The target is a DUF5659 domain-containing protein from Chlamydiia, possibly just one domain of it: MKNDFKIIISSDLDYEDLCAEIYFDNQFVAILTQEKGFENLLIEIYPPENKKSWLFKFSEFENILKKAKEKLWEMQKK

Our starting antibody Fv, numbered sequentially along each chain, is: VH: EVQLVESGGGLVQPGGSLRLSCAASGFTISDSAMHWVRQSPGKGLEWVARILVDDSLIRYADSVKGRFTISADTSKNTAYLQMNSLRAEDTAIYYCSREYPYLRNIIDYWGQGTLVTVSS VL: DIQMTQSPILLSASVGDRVTITCRASQDVGLHPAWYQQRTNGSPRLLIYSEDILMSGVPSRFSGSRSGTDFTLTISSLQPEDEADYYCQQSYKKPMTFGAGTKVEIK

Predicted starting complex, target first:
């Protein structure tokens, strides 16, 4: 269908600082958090709902992680 | 299969205290985030508190901060809401809730609710 | 806080009608709108999350959509069991907030 990633910057209930959320075909994949500073990002990865595991092309997933980090940095400058 | 059963509601005077319990079955609360959400005619649905049980990460709505305490006992698979210094505006049905495992901060299972009435 | 403004407050329709409920967010909420159903004397039930994804077991007559900051719940052919209150929710920005609700009645 679409087979695309989306990145959303949000403020989660658990976290004081902005977070970067990663979605694939509108299903939540992961959240990047920076509670210990941007240089010490953590990622929390969630399982897919209707599958045994996520299956992504390596280069596409690598690129989306990079983009999520960059977007998080850009948004917190505002 | 997932069930959440609240208890501990009742009538209490302003300034009083109540402890709500939420017995969970069909899943292990230590794997989950648990919420309390309340519902009143004046304010509708209002989020109250969240606990990420295994990490003891806790958050409260500003309206209850300092007065309410959310907690969990994993050996009993039970969550709690200790409510102190109760006010009339705390009158509501209180729902124990499980956060959807595949997303954050939305709720896939709600208990049947327990009524708390704060009145002179 | 992000305000979720629902309309209409009350909707009266016949079995078989197409009904729509709108929730306007006071700012962008990304893919965070969710919809809940609450029948009389019941607890809320999650219907739709991430704007348009149906929960397992929710009838296909329910759908979600977006236009800007307006999010819509649609019931394509209203059934008697759909008589309920409906609430939207956002979890994009803390604190999570809910709409005031839309009551759907069968004529």
């Amino acid at each position: 269908m679409k087979n695309d990633f989306k990145i959303i910057i949000s403020s989660d209930l658990d976290y004081e600082d902005l977070c970067a959320e990663i979605y694939f075909d509108n299903q939540f994949v992961a959240i990047l958090t920076q509670e210990k500073g941007f240089e010490n990002l953590l990622i929390e990865i969630y399982p897919p709902e209707n599958k045994k595991s996520w299956l992504f092309k390596f280069s596409e997933f690598e690129n989306i992680l990079k983009k999520a980090k960059e977007k998080l940095w850009e948004m917190q400058k505002k | 299969e997932v069930q959440l059963v609240e208890s501990g509601g009742g009538l209490v005077q302003p300034g009083g205290s109540l402890r709500l319990s939420c017995a969970a079955s069909g899943f292990t609360i230590s794997d989950s985030a648990m919420h309390w959400v309340r519902q009143s005619p004046g304010k509708g649905l209002e989020w109250v508190a969240r606990i990420l049980v295994d990490d003891s990460l806790i958050r409260y709505a500003d309206s209850v901060k300092g007065r309410f305490t959310i907690s969990a006992d994993t050996s009993k698979n039970t969550a709690y809401l200790q409510m102190n210094s109760l006010r009339a505006e705390d009158t509501a049905i209180y729902y124990c809730s499980r956060e959807y495992p595949y997303l954050r901060n939305i709720i896939d299972y709600w208990g049947q609710g327990t009524l708390v009435t704060v009145s002179s | 806080d992000i305000q979720m403004t629902q309309s209409p407050i009350l909707l009266s329709a016949s079995v078989g009608d197409r009904v729509t409920i709108t929730c306007r967010a006071s700012q962008d909420v990304g893919l965070h709108p969710a919809w809940y159903q609450q029948r009389t004397n019941g607890s809320p039930r999650l219907l739709i999350y991430s704007e348009d994804i149906l929960m397992s077991g929710v009838p296909s007559r329910f759908s979600g959509s977006r236009s800007g900051t307006d999010f819509t719940l649609t019931i394509s052919s209203l059934q008697p069991e759909d008589e309920a209150d409906y609430y939207c929710q956002q979890s994009y920005k803390k604190p999570m907030t809910f709409g005031a609700g839309t009551k759907v009645e069968i004529k």

Every structure here is a model, so take each effect on binding as a prediction, not a measurement.

We begin with light-chain S50->D and P95->S, and predicted affinity is sharply down. S50 only grazes the target's Y23 and N26, and P95 its L13. The mutant has no reliable pose, which such faint contacts do not explain.

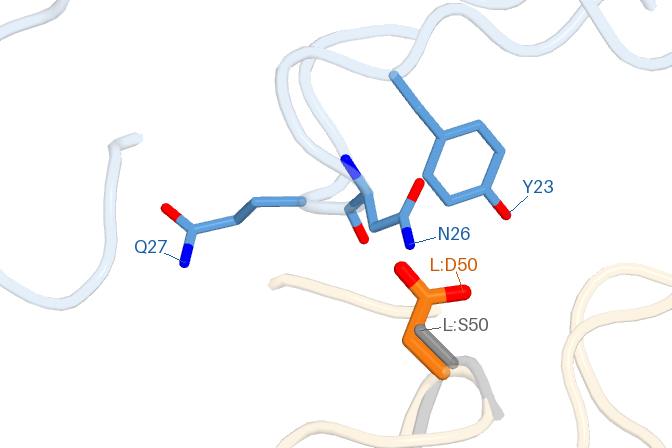
Light-chain S50->D is overlaid on the earlier pose near target Y23, N26 and Q27, with the old side chain gray, the new one orange and the target blue. Each close-up shows one of several predicted models, with close polar atoms joined by dashes; the text counts only contacts that most of the models share.

The predicted effect of heavy-chain R104->D with light-chain L31->N is strongly detrimental, leaving no dependable pose. R104, in CDR-H3, forms salt bridges with target D12, D14 and E44, and aspartate would probably be repelled there. But L31 also gives up a nonpolar side chain that lies against target I8, Y23 and N26, so we cannot divide the blame.

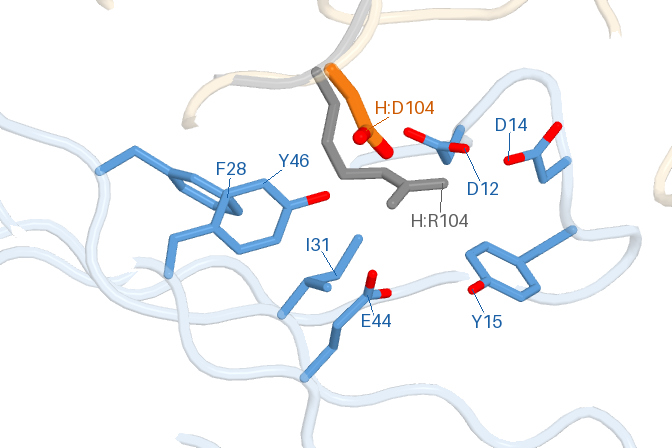
Heavy-chain R104->D is overlaid on the earlier pose near target D12, D14 and E44.

With heavy-chain D55->K and light-chain G30->D, affinity will probably increase. Heavy-chain position 55 makes no lasting contact either way. In CDR-L1, glycine barely reaches the target, whereas aspartate rests on its I8 and forms a salt bridge with its K6. That is the likelier source of the gain, and both mutations enter the running best.

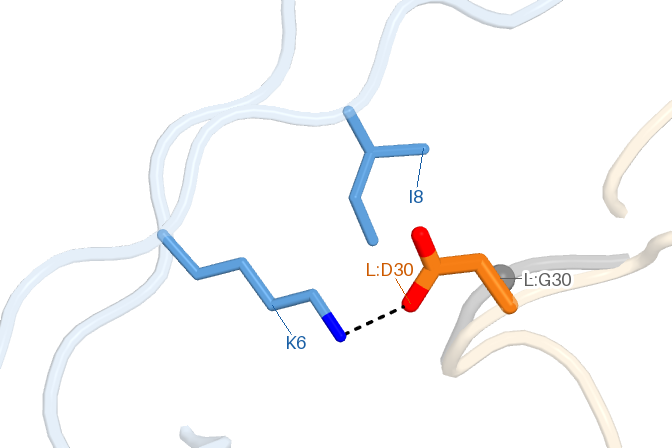
Light-chain G30->D is shown with target K6 and I8.

For heavy-chain L103->N with light-chain I53->L, predicted affinity is up. Heavy-chain position 103 touches target F28 before and after. In CDR-L2, leucine extends the contact from target N26 to Q27, and light-chain S50 settles against N26. A snugger fit on this loop may help, though neither mutation is tested alone. We keep both.

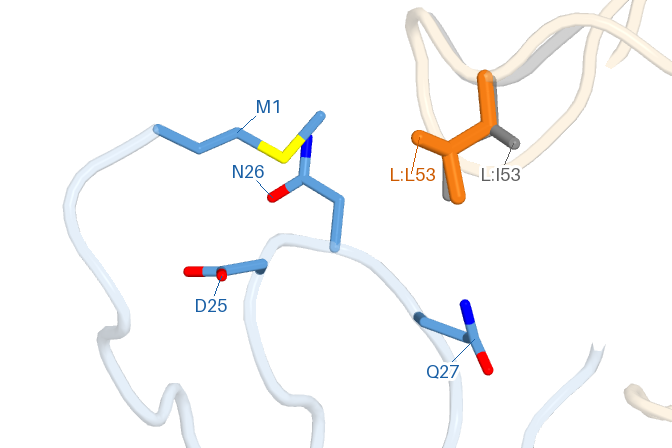
Light-chain I53->L is shown with target D25, N26 and Q27.

The effect of light-chain D30->I and K94->N on modeled binding is unfavorable. Isoleucine still covers target I8 but cannot pair with K6. In CDR-L3, asparagine trades lysine's hydrogen bonds to the backbone of target S11 and Y15 for bonds to D12 and L13. Either change could be costly.

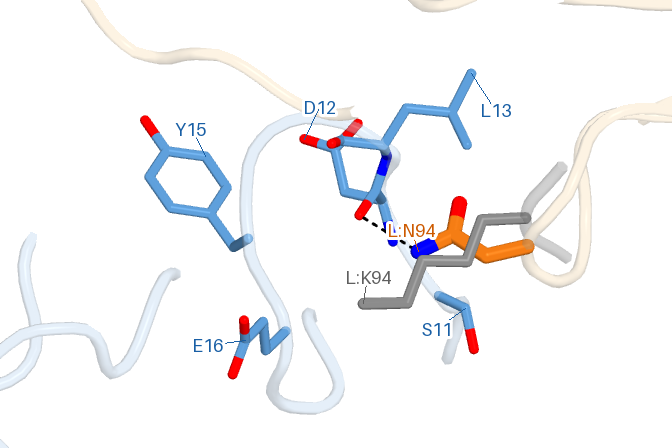
Light-chain K94->N is shown with target S11, D12, L13 and Y15.

Given heavy-chain N103->A and R104->F, affinity will probably fall steeply, and no convincing pose emerges. Both original residues touch target F28. Phenylalanine might suit that ring, but it cannot replace arginine's three salt bridges or its hydrogen bond to target Y46.

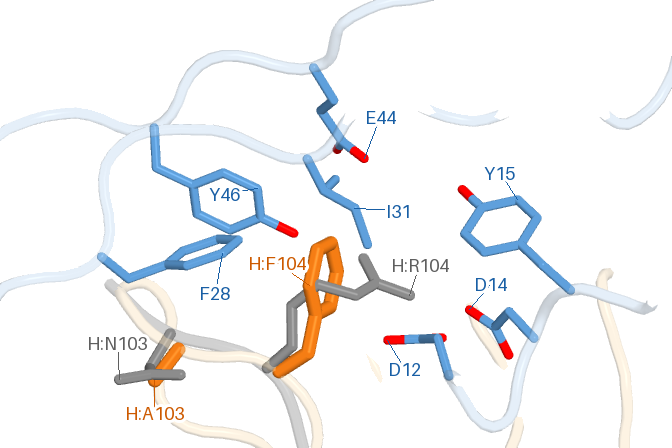
Heavy-chain N103->A and R104->F are overlaid on the earlier pose near target D12, D14, F28 and E44.

Heavy-chain L57->V leaves predicted affinity about flat. Leucine, in CDR-H2, leans on target D14, and the shorter valine hardly reaches it. That contact seems to matter little, and the running best retains leucine.

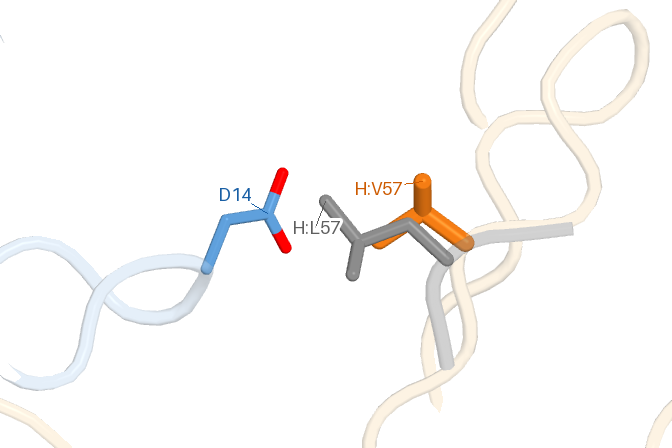
Heavy-chain L57->V is shown with target D14.

The computed effect of heavy-chain Y102->L is severely detrimental. Tyrosine lies along the target's P47, P48 and E49. Leucine misses P48, and heavy-chain Y100 stops packing against E49. Aromatic rings stack well on prolines, which may be what leucine lacks.

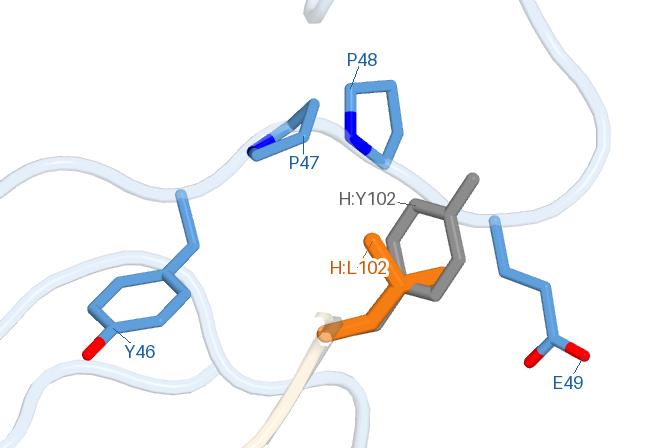
Heavy-chain Y102->L is shown with target P47, P48 and E49.

If we make heavy-chain R104->E and light-chain D52->Y, affinity will probably drop a long way. No trustworthy pose is found. Glutamate would bring negative charge to the target's acidic cluster, while tyrosine replaces an aspartate that hydrogen-bonds to target N26.

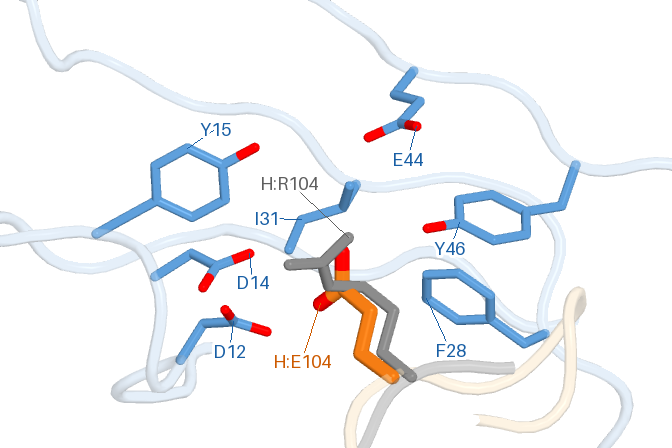
Heavy-chain R104->E is overlaid on the earlier pose near target D12, D14 and E44.

Heavy-chain L57->R with light-chain S50->Y sends predicted affinity far down, without a reliable pose. L57 borders target D14, and S50 now hydrogen-bonds to the backbone of target N26. A ring may not fit where serine does, but the arginine could also be responsible.

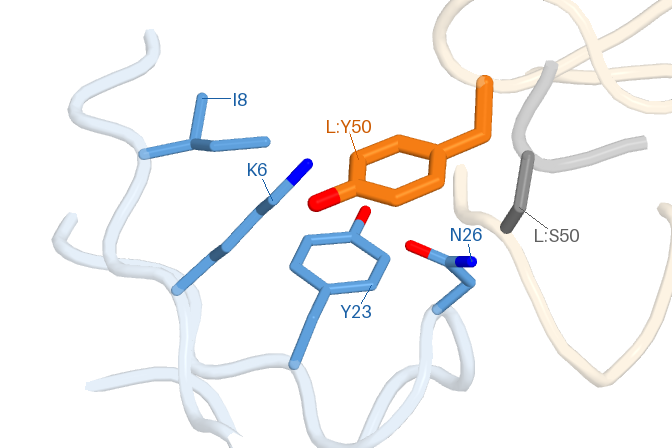
Light-chain S50->Y is shown with target Y23 and N26.

The effect of light-chain H32->S on binding is predicted to be unfavorable. Histidine hydrogen-bonds to E21 and Y23 on the target's strands. Serine is polar too, but apparently too short, and holds no steady contact.

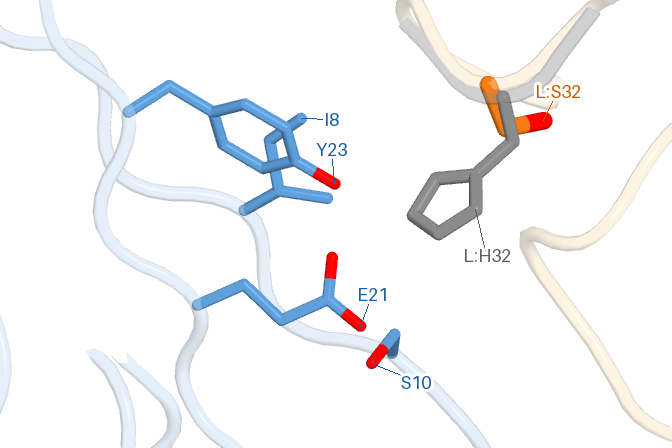
Light-chain H32->S is shown with target E21 and Y23.

With heavy-chain Y102->E and light-chain L31->G, affinity will probably decrease greatly, and the pose becomes uncertain. Glutamate removes the ring from the target's prolines and puts an acid near its E49. Glycine strips away the side chain covering target K6, I8, Y23 and N26.

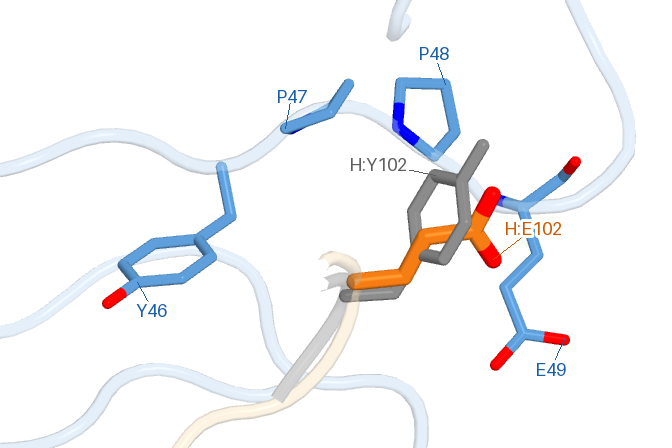
Heavy-chain Y102->E is overlaid on the earlier pose near target P47, P48 and E49.

For light-chain L31->I alone, predicted affinity is up. Isoleucine keeps target I8, Y23 and N26 while letting go of K6. Meanwhile light-chain H32 gains contact with I8, and S50 adds a backbone hydrogen bond to N26. The different branching may seat its neighbors better, and this mutant becomes the running best.

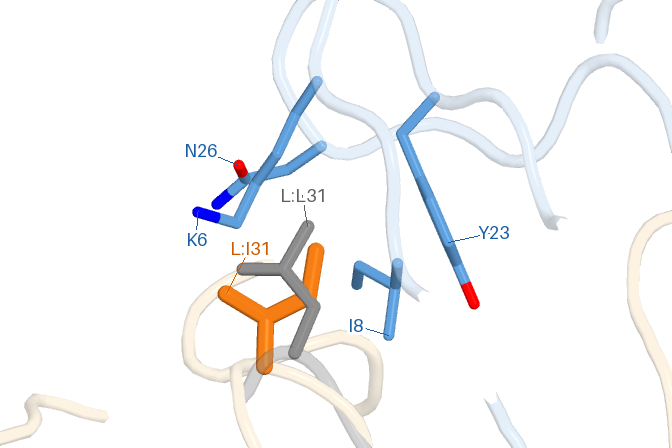
Light-chain L31->I is shown with target K6, I8, Y23 and N26.

The modeled effect of light-chain K94->E is detrimental. Lysine follows the target's loop, bonding to the backbone of S11, Y15 and E16. Glutamate touches only L13, and heavy-chain N105 loses its hydrogen bond to target D12. Like asparagine earlier, it probably lacks the long, positive donor this acidic loop suits.

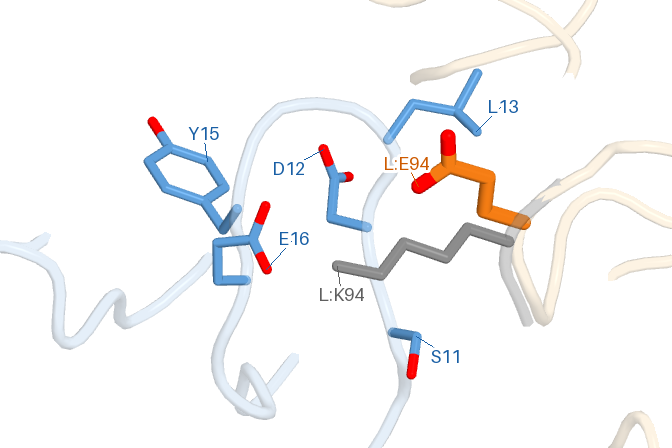
Light-chain K94->E is shown with target S11, L13, Y15 and E16.

In the event of heavy-chain Y102->F and light-chain Y49->F, affinity will probably decrease markedly. Each loses only a hydroxyl. Heavy-chain F102 still covers target P47, P48 and E49, but light-chain F49, in the framework, cannot hydrogen-bond to E49. That bond is the natural suspect, although the pairing prevents us from being sure.

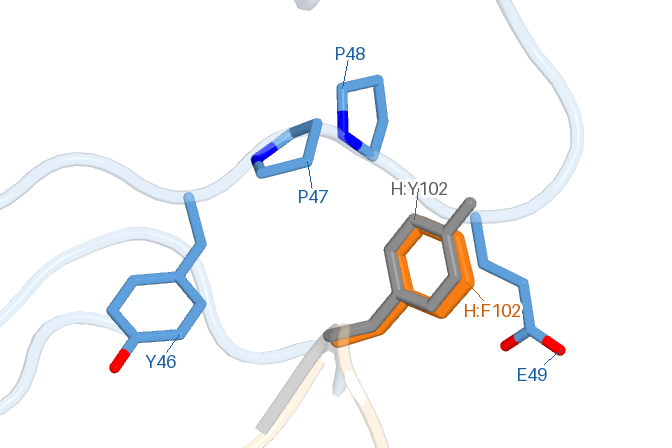
Heavy-chain Y102->F is shown with target P47, P48 and E49.

Heavy-chain R59->N with light-chain L53->T takes predicted affinity well down. Arginine lies across target L13 and D14, whereas asparagine makes just a hydrogen bond to the L13 backbone. Threonine withdraws from target Q27 and scarcely meets N26, and light-chain S50 loses its bonds there. Both replacements look too short.

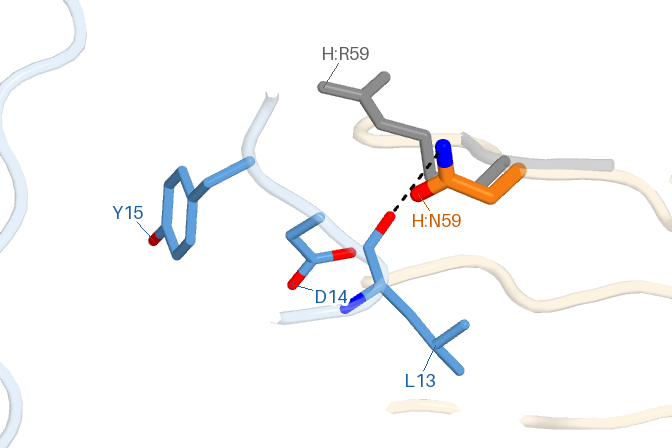
Heavy-chain R59->N is shown with target L13 and D14.

The predicted effect of light-chain D30->P is unfavorable. Proline, like isoleucine before it, touches target I8 but forfeits the salt bridge to K6. This time the mutation stands alone, supporting the idea that the charge matters, though proline may also constrain the loop.

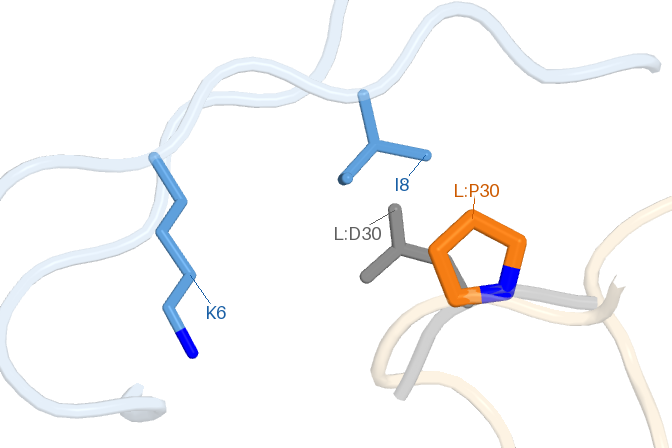
Light-chain D30->P is shown with target K6 and I8.

With light-chain Y92->K, affinity will probably increase. Lysine preserves the packing on target I8 and S10 and the backbone pairing with S11, but drops the hydrogen bond to I9. Light-chain I31 picks up target K6, and K94 packs against S11. These small shifts do not clearly explain the gain, but we carry the mutation forward.

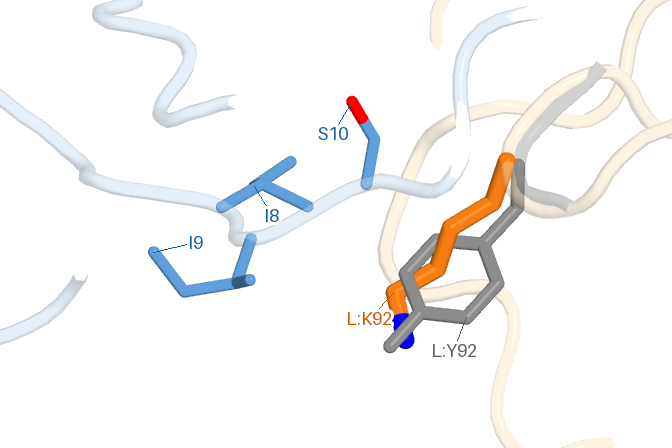
Light-chain Y92->K is shown with target I8, I9 and S10.

That gives our best design overall, with a confidently modeled interface and far better predicted binding than the start. It carries heavy-chain D55->K and L103->N, plus light-chain G30->D, L31->I, I53->L and Y92->K: VH: EVQLVESGGGLVQPGGSLRLSCAASGFTISDSAMHWVRQSPGKGLEWVARILVDKSLIRYADSVKGRFTISADTSKNTAYLQMNSLRAEDTAIYYCSREYPYNRNIIDYWGQGTLVTVSS VL: DIQMTQSPILLSASVGDRVTITCRASQDVDIHPAWYQQRTNGSPRLLIYSEDLLMSGVPSRFSGSRSGTDFTLTISSLQPEDEADYYCQQSKKKPMTFGAGTKVEIK

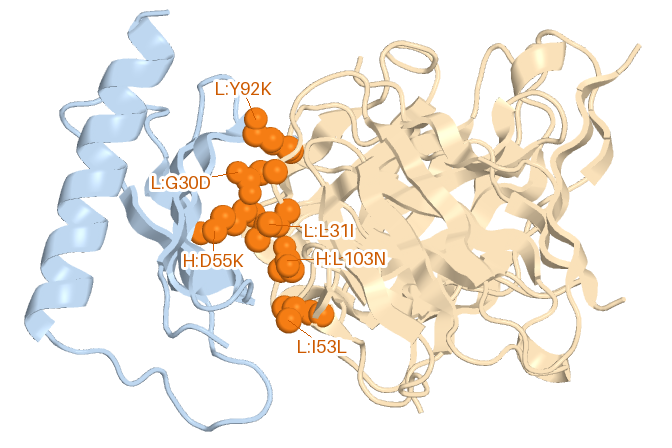
The final complex shows the target in pale blue, the binder in pale orange and the changed side chains as orange spheres.

So what does this target want? The predictions favor long, positive side chains around its acidic loop: heavy-chain R104 among target D12, D14 and E44, heavy-chain R50 and R59 at L13 and D14, and light-chain K94 along the backbone. They favor an aromatic ring at heavy-chain 102 over the target's prolines, with heavy-chain Y100 and light-chain Y49 hydrogen-bonding to its E49.

On the target's strands, they favor an acid at light-chain 30 facing K6, isoleucine at 31 against I8 and Y23, histidine at 32 reaching E21 and Y23, and lysine over tyrosine at 92. Around target N26, light-chain S50 and L53 appear to fit well.

They argue against adding acids near the target's acidic loop, shortening side chains that reach hydrogen-bond partners, and replacing heavy-chain R104 or light-chain S50, although those two positions only ever change alongside another mutation.